Biochemist: What surface of the target does the binder cover?

Structural biologist: A largely helical face of an acyl carrier protein from Acetobacteraceae, where hydrophobic side chains lie among polar and acidic ones. All structures and outcomes here come from computation, not laboratory measurement.

Biochemist: The target sequence is: MINVQQNIAALASSEDVVLNALRVAVMRKLGSAGRRAPAIEDSSNLLEVGVVDSQGLLDLILEVEEVCGLMFDPGRINFEDGVTLRALALAFA

The starting antibody Fv is: VH: DVQLVESGGGLVQPGGSLRLSCTVSGISISDYPMTWVRQAPGKGLEYIGYIDSDGSTDYADSVKGRFTISKDTSKNTVYLQMNSLRAEDTAVYYCARYDPLRPIYDLWGQGTLVTVSS VL: DIQMTQSPSTLSASVGDRVTITCQSSQNLYSGRGLSWYQQKPGKAPKLLIYWGKFLQSGVPSRFSGSGSGTEFTLTISSLQPDDFATYYCAGSLTGPIWTFGQGTKLEIK

Co-folded model of the target and the binder:
């Protein structure tokens, strides 16, 4: 019973862990390009603000899968709805 | 709805040049990488190259140095300039949209036939 | 470079049959992130069926499914329909928009 409750709580917090991993990965890419990191909000479209290109987006997703031990579900996000940190975070499980 | 329409195919002699166009409607090519894929008669699909949203390009070794991909965002059109054509370049040429989130080629044009023959 | 090998090259089957096509990658594609399946009929462009090794593209019938991981992936048609006789391609990628296609599997009516 206690382990079931702890597992439910761990699942409920996984979104925040993924979101933090995404932020770290984005900051690393900006640092590598010699850019100062702007204040990137969870609702900022990463492609619109020029933080990543299409190749960088794939690298970001792969890095987060590896760091968090989760799998990206591309069926839970649409490119046309905007590629935001929050939208990406919700697509990992 | 999104459509990709290739044009400019035809008969050309070895050593010649030809420019293909891929006109896109329903989306902006500024937002997506666009790719060229060809298929020789009775053969499988072969990646040719792409142009990314930022204008950067890549090419398959079989065409590198002879083919150039460009775009005109004001016409929402991607181009494939083919130079020094060879008989083995005979194929149907498709353009396709790349969705980086899937990732995949999720939309394809109908293709245009290029025949390289004397 | 990544190489993709399909088997079989040709498959004969009847309507209602369950068919399986296998694709082998020279490189580890992990959970199938860079693995897709396409259907192509003569004179037509390829049509996407499966992406990320297992996800069904919108509008594709549920009798199509993909599975596998690492270097071996499978496309399955659970109950073959007349519209399913076509050539099938797998494609693999490690680096974004650069893809390598398998040689194709022609699925023919028995």
């Amino acid at each position: 019973m206690i382990n079931v409750q702890q597992n439910i709580a761990a699942l409920a917090s996984s979104e925040d862990v993924v979101l933090n991993a995404l932020r770290v990965a984005v900051m690393r890419k900006l640092g590598s390009a010699g850019r100062r990191a702007p204040a990137i909000e969870d609702s900022s479209n990463l492609l619109e603000v020029g933080v990543v290109d299409s190749q960088g987006l794939l690298d970001l997703i792969l890095e987060v899968e590896e760091v968090c031990g989760l799998m990206f579900d591309p069926g839970r996000i649409n490119f046309e709805d905007g590629v935001t940190l929050r939208a990406l975070a919700l697509a990992f499980a | 709805d999104v459509q990709l329409v290739e044009s400019g195919g035809g008969l050309v002699q070895p050593g010649g040049s030809l420019r293909l166009s891929c006109t896109v409607s329903g989306i902006s090519i500024s937002d997506y990488p666009m790719t060229w894929v060809r298929q020789a008669p009775g053969k499988g699909l072969e990646y040719i190259g792409y142009i990314d949203s930022d204008g950067s390009t890549d090419y398959a070794d079989s065409v590198k140095g002879r083919f150039t991909i460009s775009k005109d965002t004001s016409k929402n059109t991607v181009y494939l300039q083919m130079n020094s054509l060879r008989a083995e370049d005979t194929a149907v040429y498709y353009c396709a949209r790349y969705d980086p989130l899937r990732p995949i080629y999720d939309l394809w044009g109908q293709g245009t036939l290029v025949t390289v023959s004397s | 470079d990544i190489q993709m090998t399909q088997s079989p090259s040709t498959l004969s089957a009847s309507v209602g049959d369950r068919v399986t096509i296998t694709c082998q990658s020279s490189q580890n594609l992990y959970s199938g992130r860079g693995l897709s399946w396409y259907q192509q009929k003569p004179g037509k462009a390829p049509k996407l069926l499966i992406y990320w090794g297992k996800f069904l593209q919108s509008g594709v019938p549920s009798r199509f499914s993909g599975s596998g991981s690492g270097t071996e992936f499978t496309l399955t048609i659970s109950s073959l329909q007349p519209d399913d006789f076509a050539t099938y391609y797998c494609a693999g990628s490690l680096t974004g928009p650069i893809w390598t296609f398998g040689q194709g599997t022609k699925l023919e009516i028995k």

How do we name residues?

Structural biologist: H: and L: mark the binder's heavy and light chains, and target residues have no prefix. Numbering is sequential along each chain. Every step starts from the best design so far, the reference, and is compared with it.

Biochemist: What does the first step, H:P33V + H:D99T, do?

Structural biologist: It is predicted to be harmful. H:Pro33 in CDR-H1 only grazes Ser54, as H:Asp99 in CDR-H3 does Phe79, yet the variant cannot be placed reliably on the target. Such light contacts don't explain the loss.

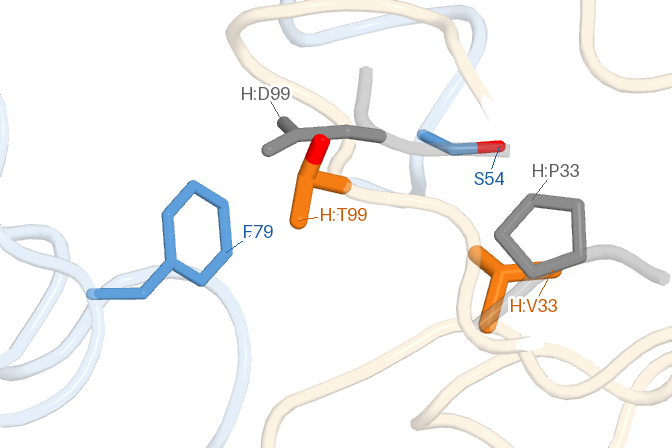
H:P33V + H:D99T near Ser54 and Phe79, with old side chains gray, new ones orange and target residues blue. Each close-up shows one of several predicted models, with close polar atoms joined by dashes; the text counts only contacts that most of the models share.

Biochemist: And H:D31S + H:Y32W, in CDR-H1?

Structural biologist: Predicted affinity rises, and this becomes the reference. H:Asp31 brushes Phe79, whereas H:Ser31 rests against Glu48. H:Trp32 keeps the tyrosine's contact with Phe79 and also reaches Glu80. A broader ring and less negative charge beside acidic residues could both help, but their effects aren't separated.

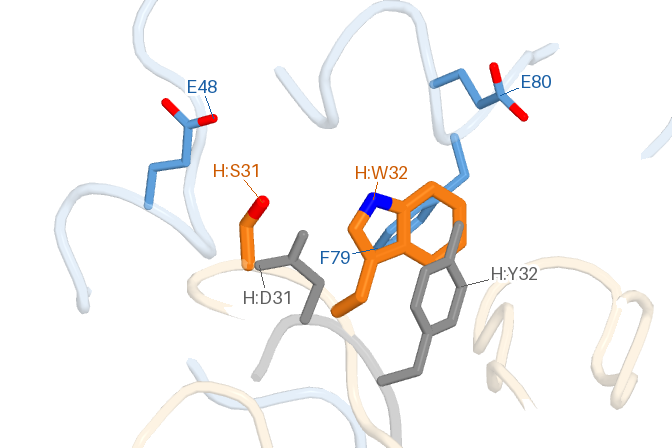
H:D31S + H:Y32W with Glu48, Phe79 and Glu80.

Biochemist: What about H:Y50F + H:D54K, in CDR-H2?

Structural biologist: The pair is predicted to be strongly deleterious. H:Tyr50 has no consistent target contact, and H:Asp54 sits near the like-charged Asp53. Lysine might seem a natural partner for that acid, but no dependable complex emerges, and neither mutation can be blamed alone.

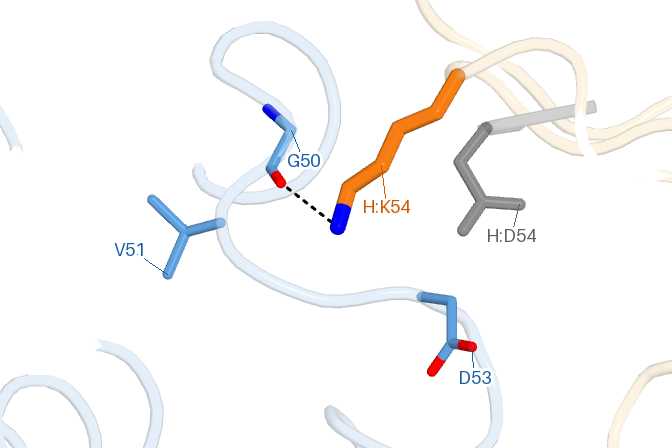
H:D54K beside Gly50, Val51 and Asp53.

Biochemist: How does H:R102Y, in CDR-H3, fare?

Structural biologist: It is predicted to improve binding and is carried forward. Tyrosine stays against Pro74 but gives up arginine's hydrogen bonds to the Pro74 and Ile77 backbone. Elsewhere, H:Trp32 gains a hydrogen bond to Glu80, L:Arg33 meets Leu62, and H:Asp54 no longer crowds Asp53, although H:Arg97 loses its salt bridge to Glu80. Aromatic rings suit proline, so the benefit may combine that packing with these adjustments.

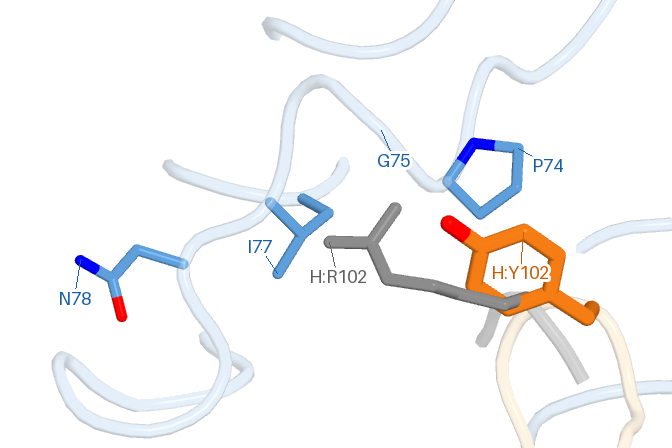
H:R102Y with Pro74, Ile77 and Asn78.

Biochemist: What happens with L:G96S, in CDR-L3?

Structural biologist: Predicted affinity falls sharply. Glycine lightly touches Gln55 and Leu58; serine retains only the former. The binder shifts, losing the hydrogen bond from H:Ser31 to Glu48 and the packing of H:Tyr98 against Ser54 and H:Pro100 against Leu57. The loop may need glycine's small size or backbone freedom.

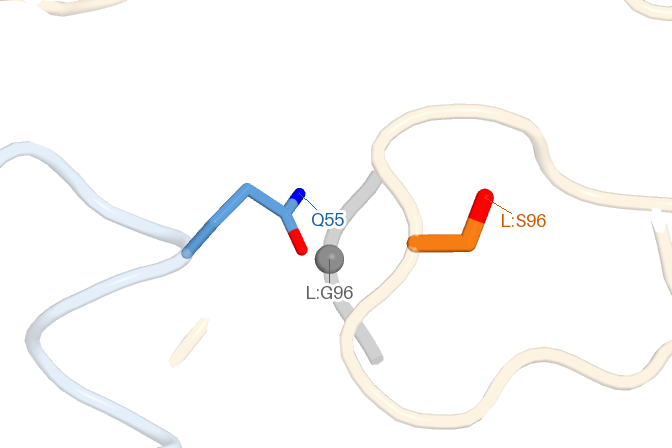
L:G96S near Gln55, with the old binder superimposed on the new pose.

Biochemist: And restoring two original residues, H:W32Y + H:Y102R?

Structural biologist: That is predicted to impair binding. H:Tyr32 still meets Phe79 and Glu80, hydrogen bonding to the latter's backbone. H:Arg102 recovers its backbone bonds and H:Arg97 its salt bridge, but H:Leu101 loses Phe72. Packing may matter more here than added polar contacts.

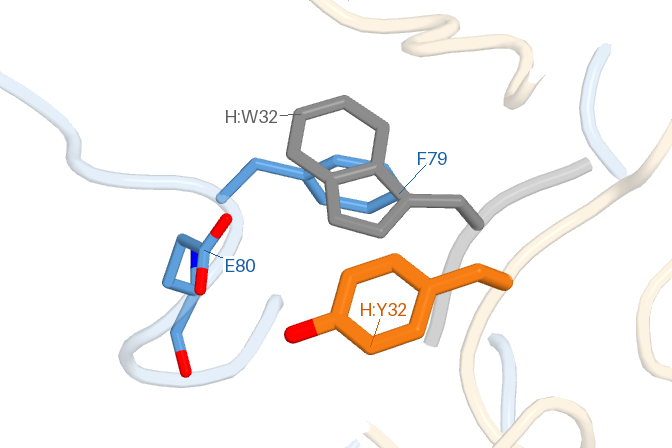
H:W32Y with Phe79 and Glu80.

Biochemist: What if the combination is H:W32Y + L:I98T?

Structural biologist: It is predicted to destabilize the complex greatly. The tryptophan covering Phe79 and Glu80 is gone, and the binder's placement becomes uncertain. L:Ile98 in CDR-L3 makes no lasting target contact; it might support the loops, but its mutation isn't tested alone.

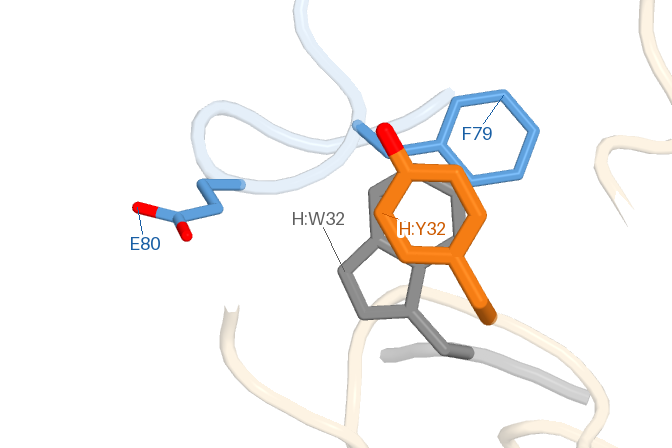
H:W32Y beside Phe79 and Glu80.

Biochemist: What does H:P100A do in CDR-H3?

Structural biologist: It is predicted to be very harmful. Proline nestles against Ser54, Leu57 and Phe79, while the alanine variant has no trustworthy bound arrangement. The ring probably supplies both contact surface and loop rigidity.

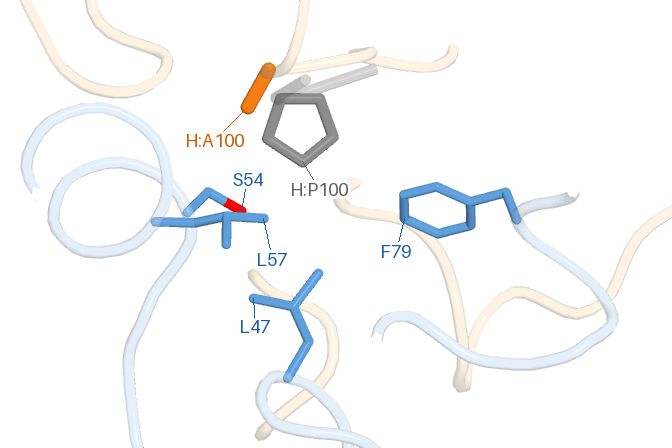
H:P100A overlaid on the earlier pose, with Leu47, Ser54, Leu57 and Phe79.

Biochemist: And next door, H:L101I?

Structural biologist: Predicted affinity falls steeply. Leucine fits among Leu57, Phe72, Ile77 and Phe79; with isoleucine, no clear fit is found. Both are hydrophobic and equal in size, so branching nearer the backbone may be the problem.

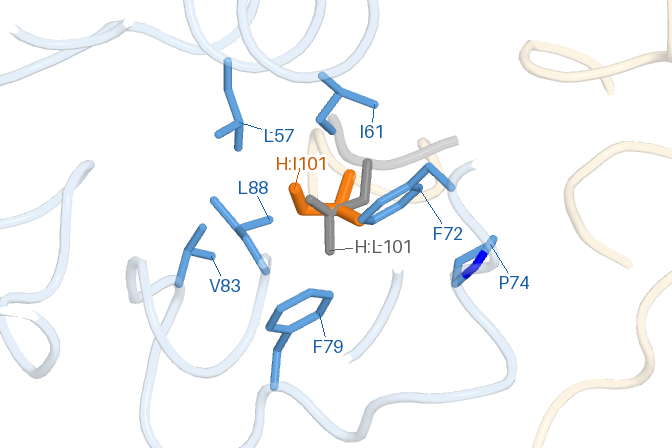
H:L101I among Leu57, Phe72, Phe79 and Val83.

Biochemist: How about H:L101Q?

Structural biologist: This is predicted to be highly deleterious too, leaving the binding geometry unresolved. A polar amide would presumably shed water without finding good partners among leucine's hydrophobic neighbors.

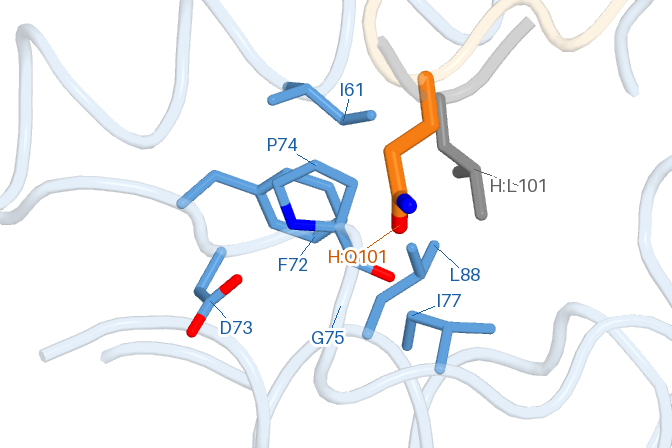
H:L101Q overlaid on the earlier pose, with Ile61, Phe72, Pro74 and Ile77.

Biochemist: What comes of L:P97S, in CDR-L3?

Structural biologist: It is predicted to be roughly neutral, so the reference stands. Serine turns proline's glancing contact with Gln55 into a hydrogen bond, while H:Ser31 loses its bond to Glu48. The two changes may cancel.

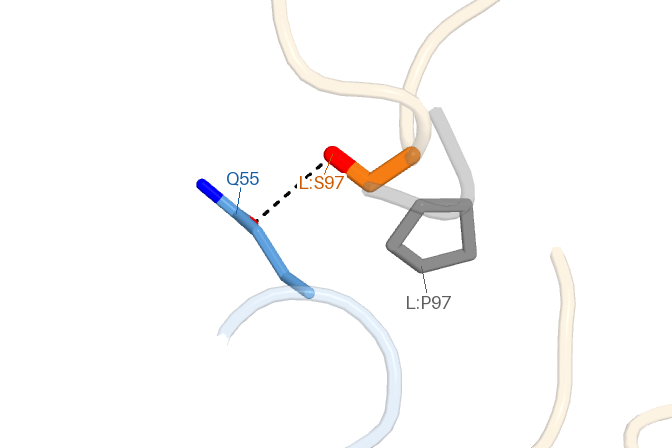
L:P97S beside Gln55.

Biochemist: And H:Y102F?

Structural biologist: It is predicted to impair binding severely. Only the hydroxyl goes, yet the complex can no longer be modelled with confidence. Tyrosine's packing against Pro74 doesn't explain that. Since arginine is also accommodated, a long side chain with a polar tip may matter.

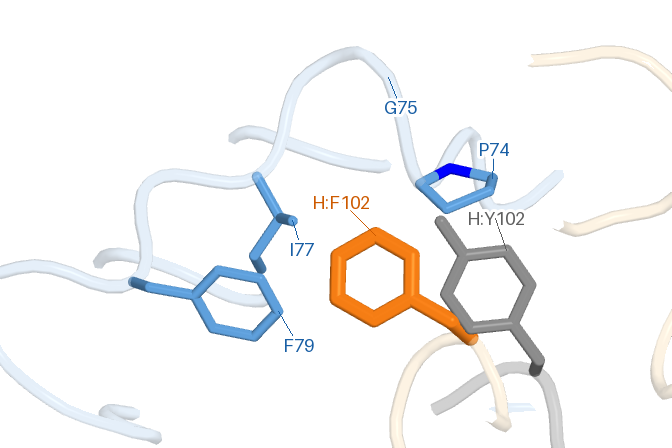
H:Y102F with Pro74, Gly75, Ile77 and Phe79.

Biochemist: What about L:G34T, in CDR-L1?

Structural biologist: It is predicted to stabilize the complex greatly and joins the reference. Glycine has no persistent target contact, and threonine merely skims Leu58. However, L:Tyr30 now hydrogen bonds to Gln55 and lies against Leu58 and Leu62. H:Asp52 is no longer close to Asp53, although it loses a backbone hydrogen bond with Ser54, and H:Tyr98 loses its packing there. Threonine probably acts indirectly, by shaping its loop.

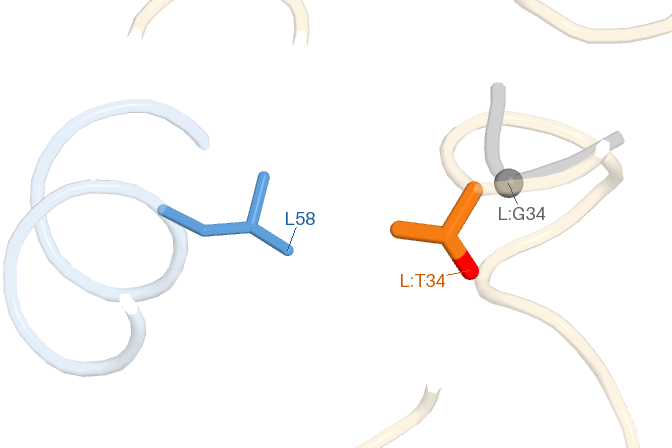
L:G34T near Leu58.

Biochemist: How does L:P97F turn out?

Structural biologist: Predicted affinity falls a long way. In this reference, L:Pro97 sits against Ser54, and the variant finds no convincing position. Given the earlier tolerance of serine, phenylalanine may be too bulky.

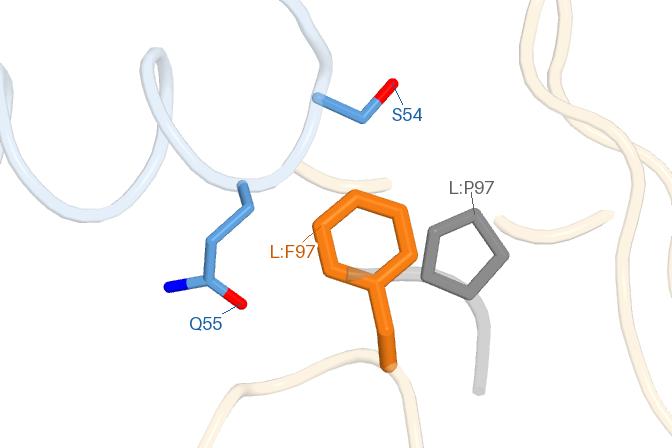
L:P97F with Ser54 and Gln55.

Biochemist: And H:Y98S + H:Y102T, in CDR-H3?

Structural biologist: Together they are predicted to be very harmful. H:Tyr98 scarcely reaches Ser54, while H:Tyr102 covers Pro74. Without the two rings, the binding mode is uncertain. Lost packing or lost loop support could be responsible.

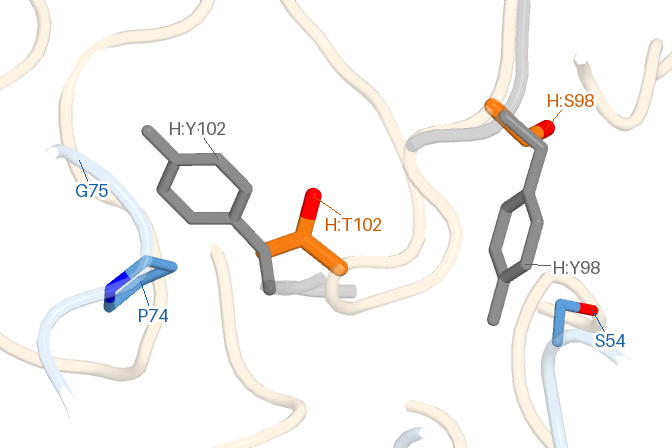
H:Y98S + H:Y102T with Ser54, Pro74 and Gly75.

Biochemist: Which design is best overall?

Structural biologist: The one carrying H:D31S + H:Y32W + H:R102Y + L:G34T. It is predicted to bind far better than the start, with a confidently modelled interface.

Its sequence is: VH: DVQLVESGGGLVQPGGSLRLSCTVSGISISSWPMTWVRQAPGKGLEYIGYIDSDGSTDYADSVKGRFTISKDTSKNTVYLQMNSLRAEDTAVYYCARYDPLYPIYDLWGQGTLVTVSS VL: DIQMTQSPSTLSASVGDRVTITCQSSQNLYSGRTLSWYQQKPGKAPKLLIYWGKFLQSGVPSRFSGSGSGTEFTLTISSLQPDDFATYYCAGSLTGPIWTFGQGTKLEIK

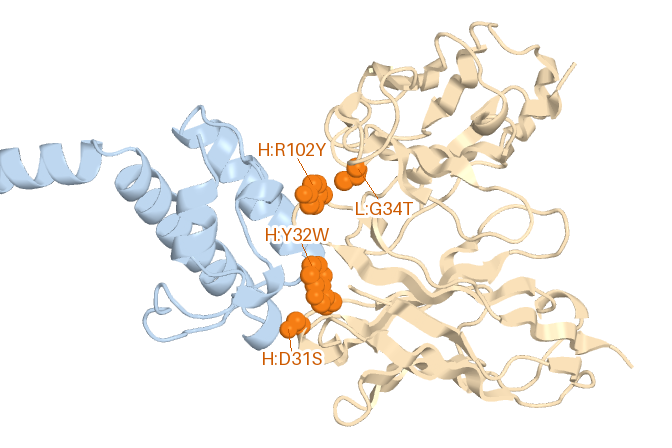
The final complex, with the target pale blue, the binder pale orange and side chains that differ from the start as orange spheres.

Biochemist: So what does this target want from a binder?

Structural biologist: The predictions favor a closely fitted hydrophobic center: proline at H:100 against Ser54, Leu57 and Phe79, and leucine at H:101 among Phe72, Ile77, Phe79 and Val83. Around it, they favor tyrosine at H:102 on Pro74, and tryptophan at H:32 across Phe79 and Glu80, introduced together with serine at H:31. On the light chain, they prefer threonine at L:34, with L:Tyr30 covering Leu58 and Leu62 and L:Arg33 pairing with Glu65, plus glycine at L:96, whose backbone bonds to Gln55.

They argue against trimming H:Pro100, changing the branching or polarity of H:Leu101, removing the hydroxyl of H:Tyr102, or enlarging L:Gly96 or L:Pro97. Added hydrogen bonds or salt bridges do not reliably raise predicted affinity, so avoid gaining them at the expense of the central packing.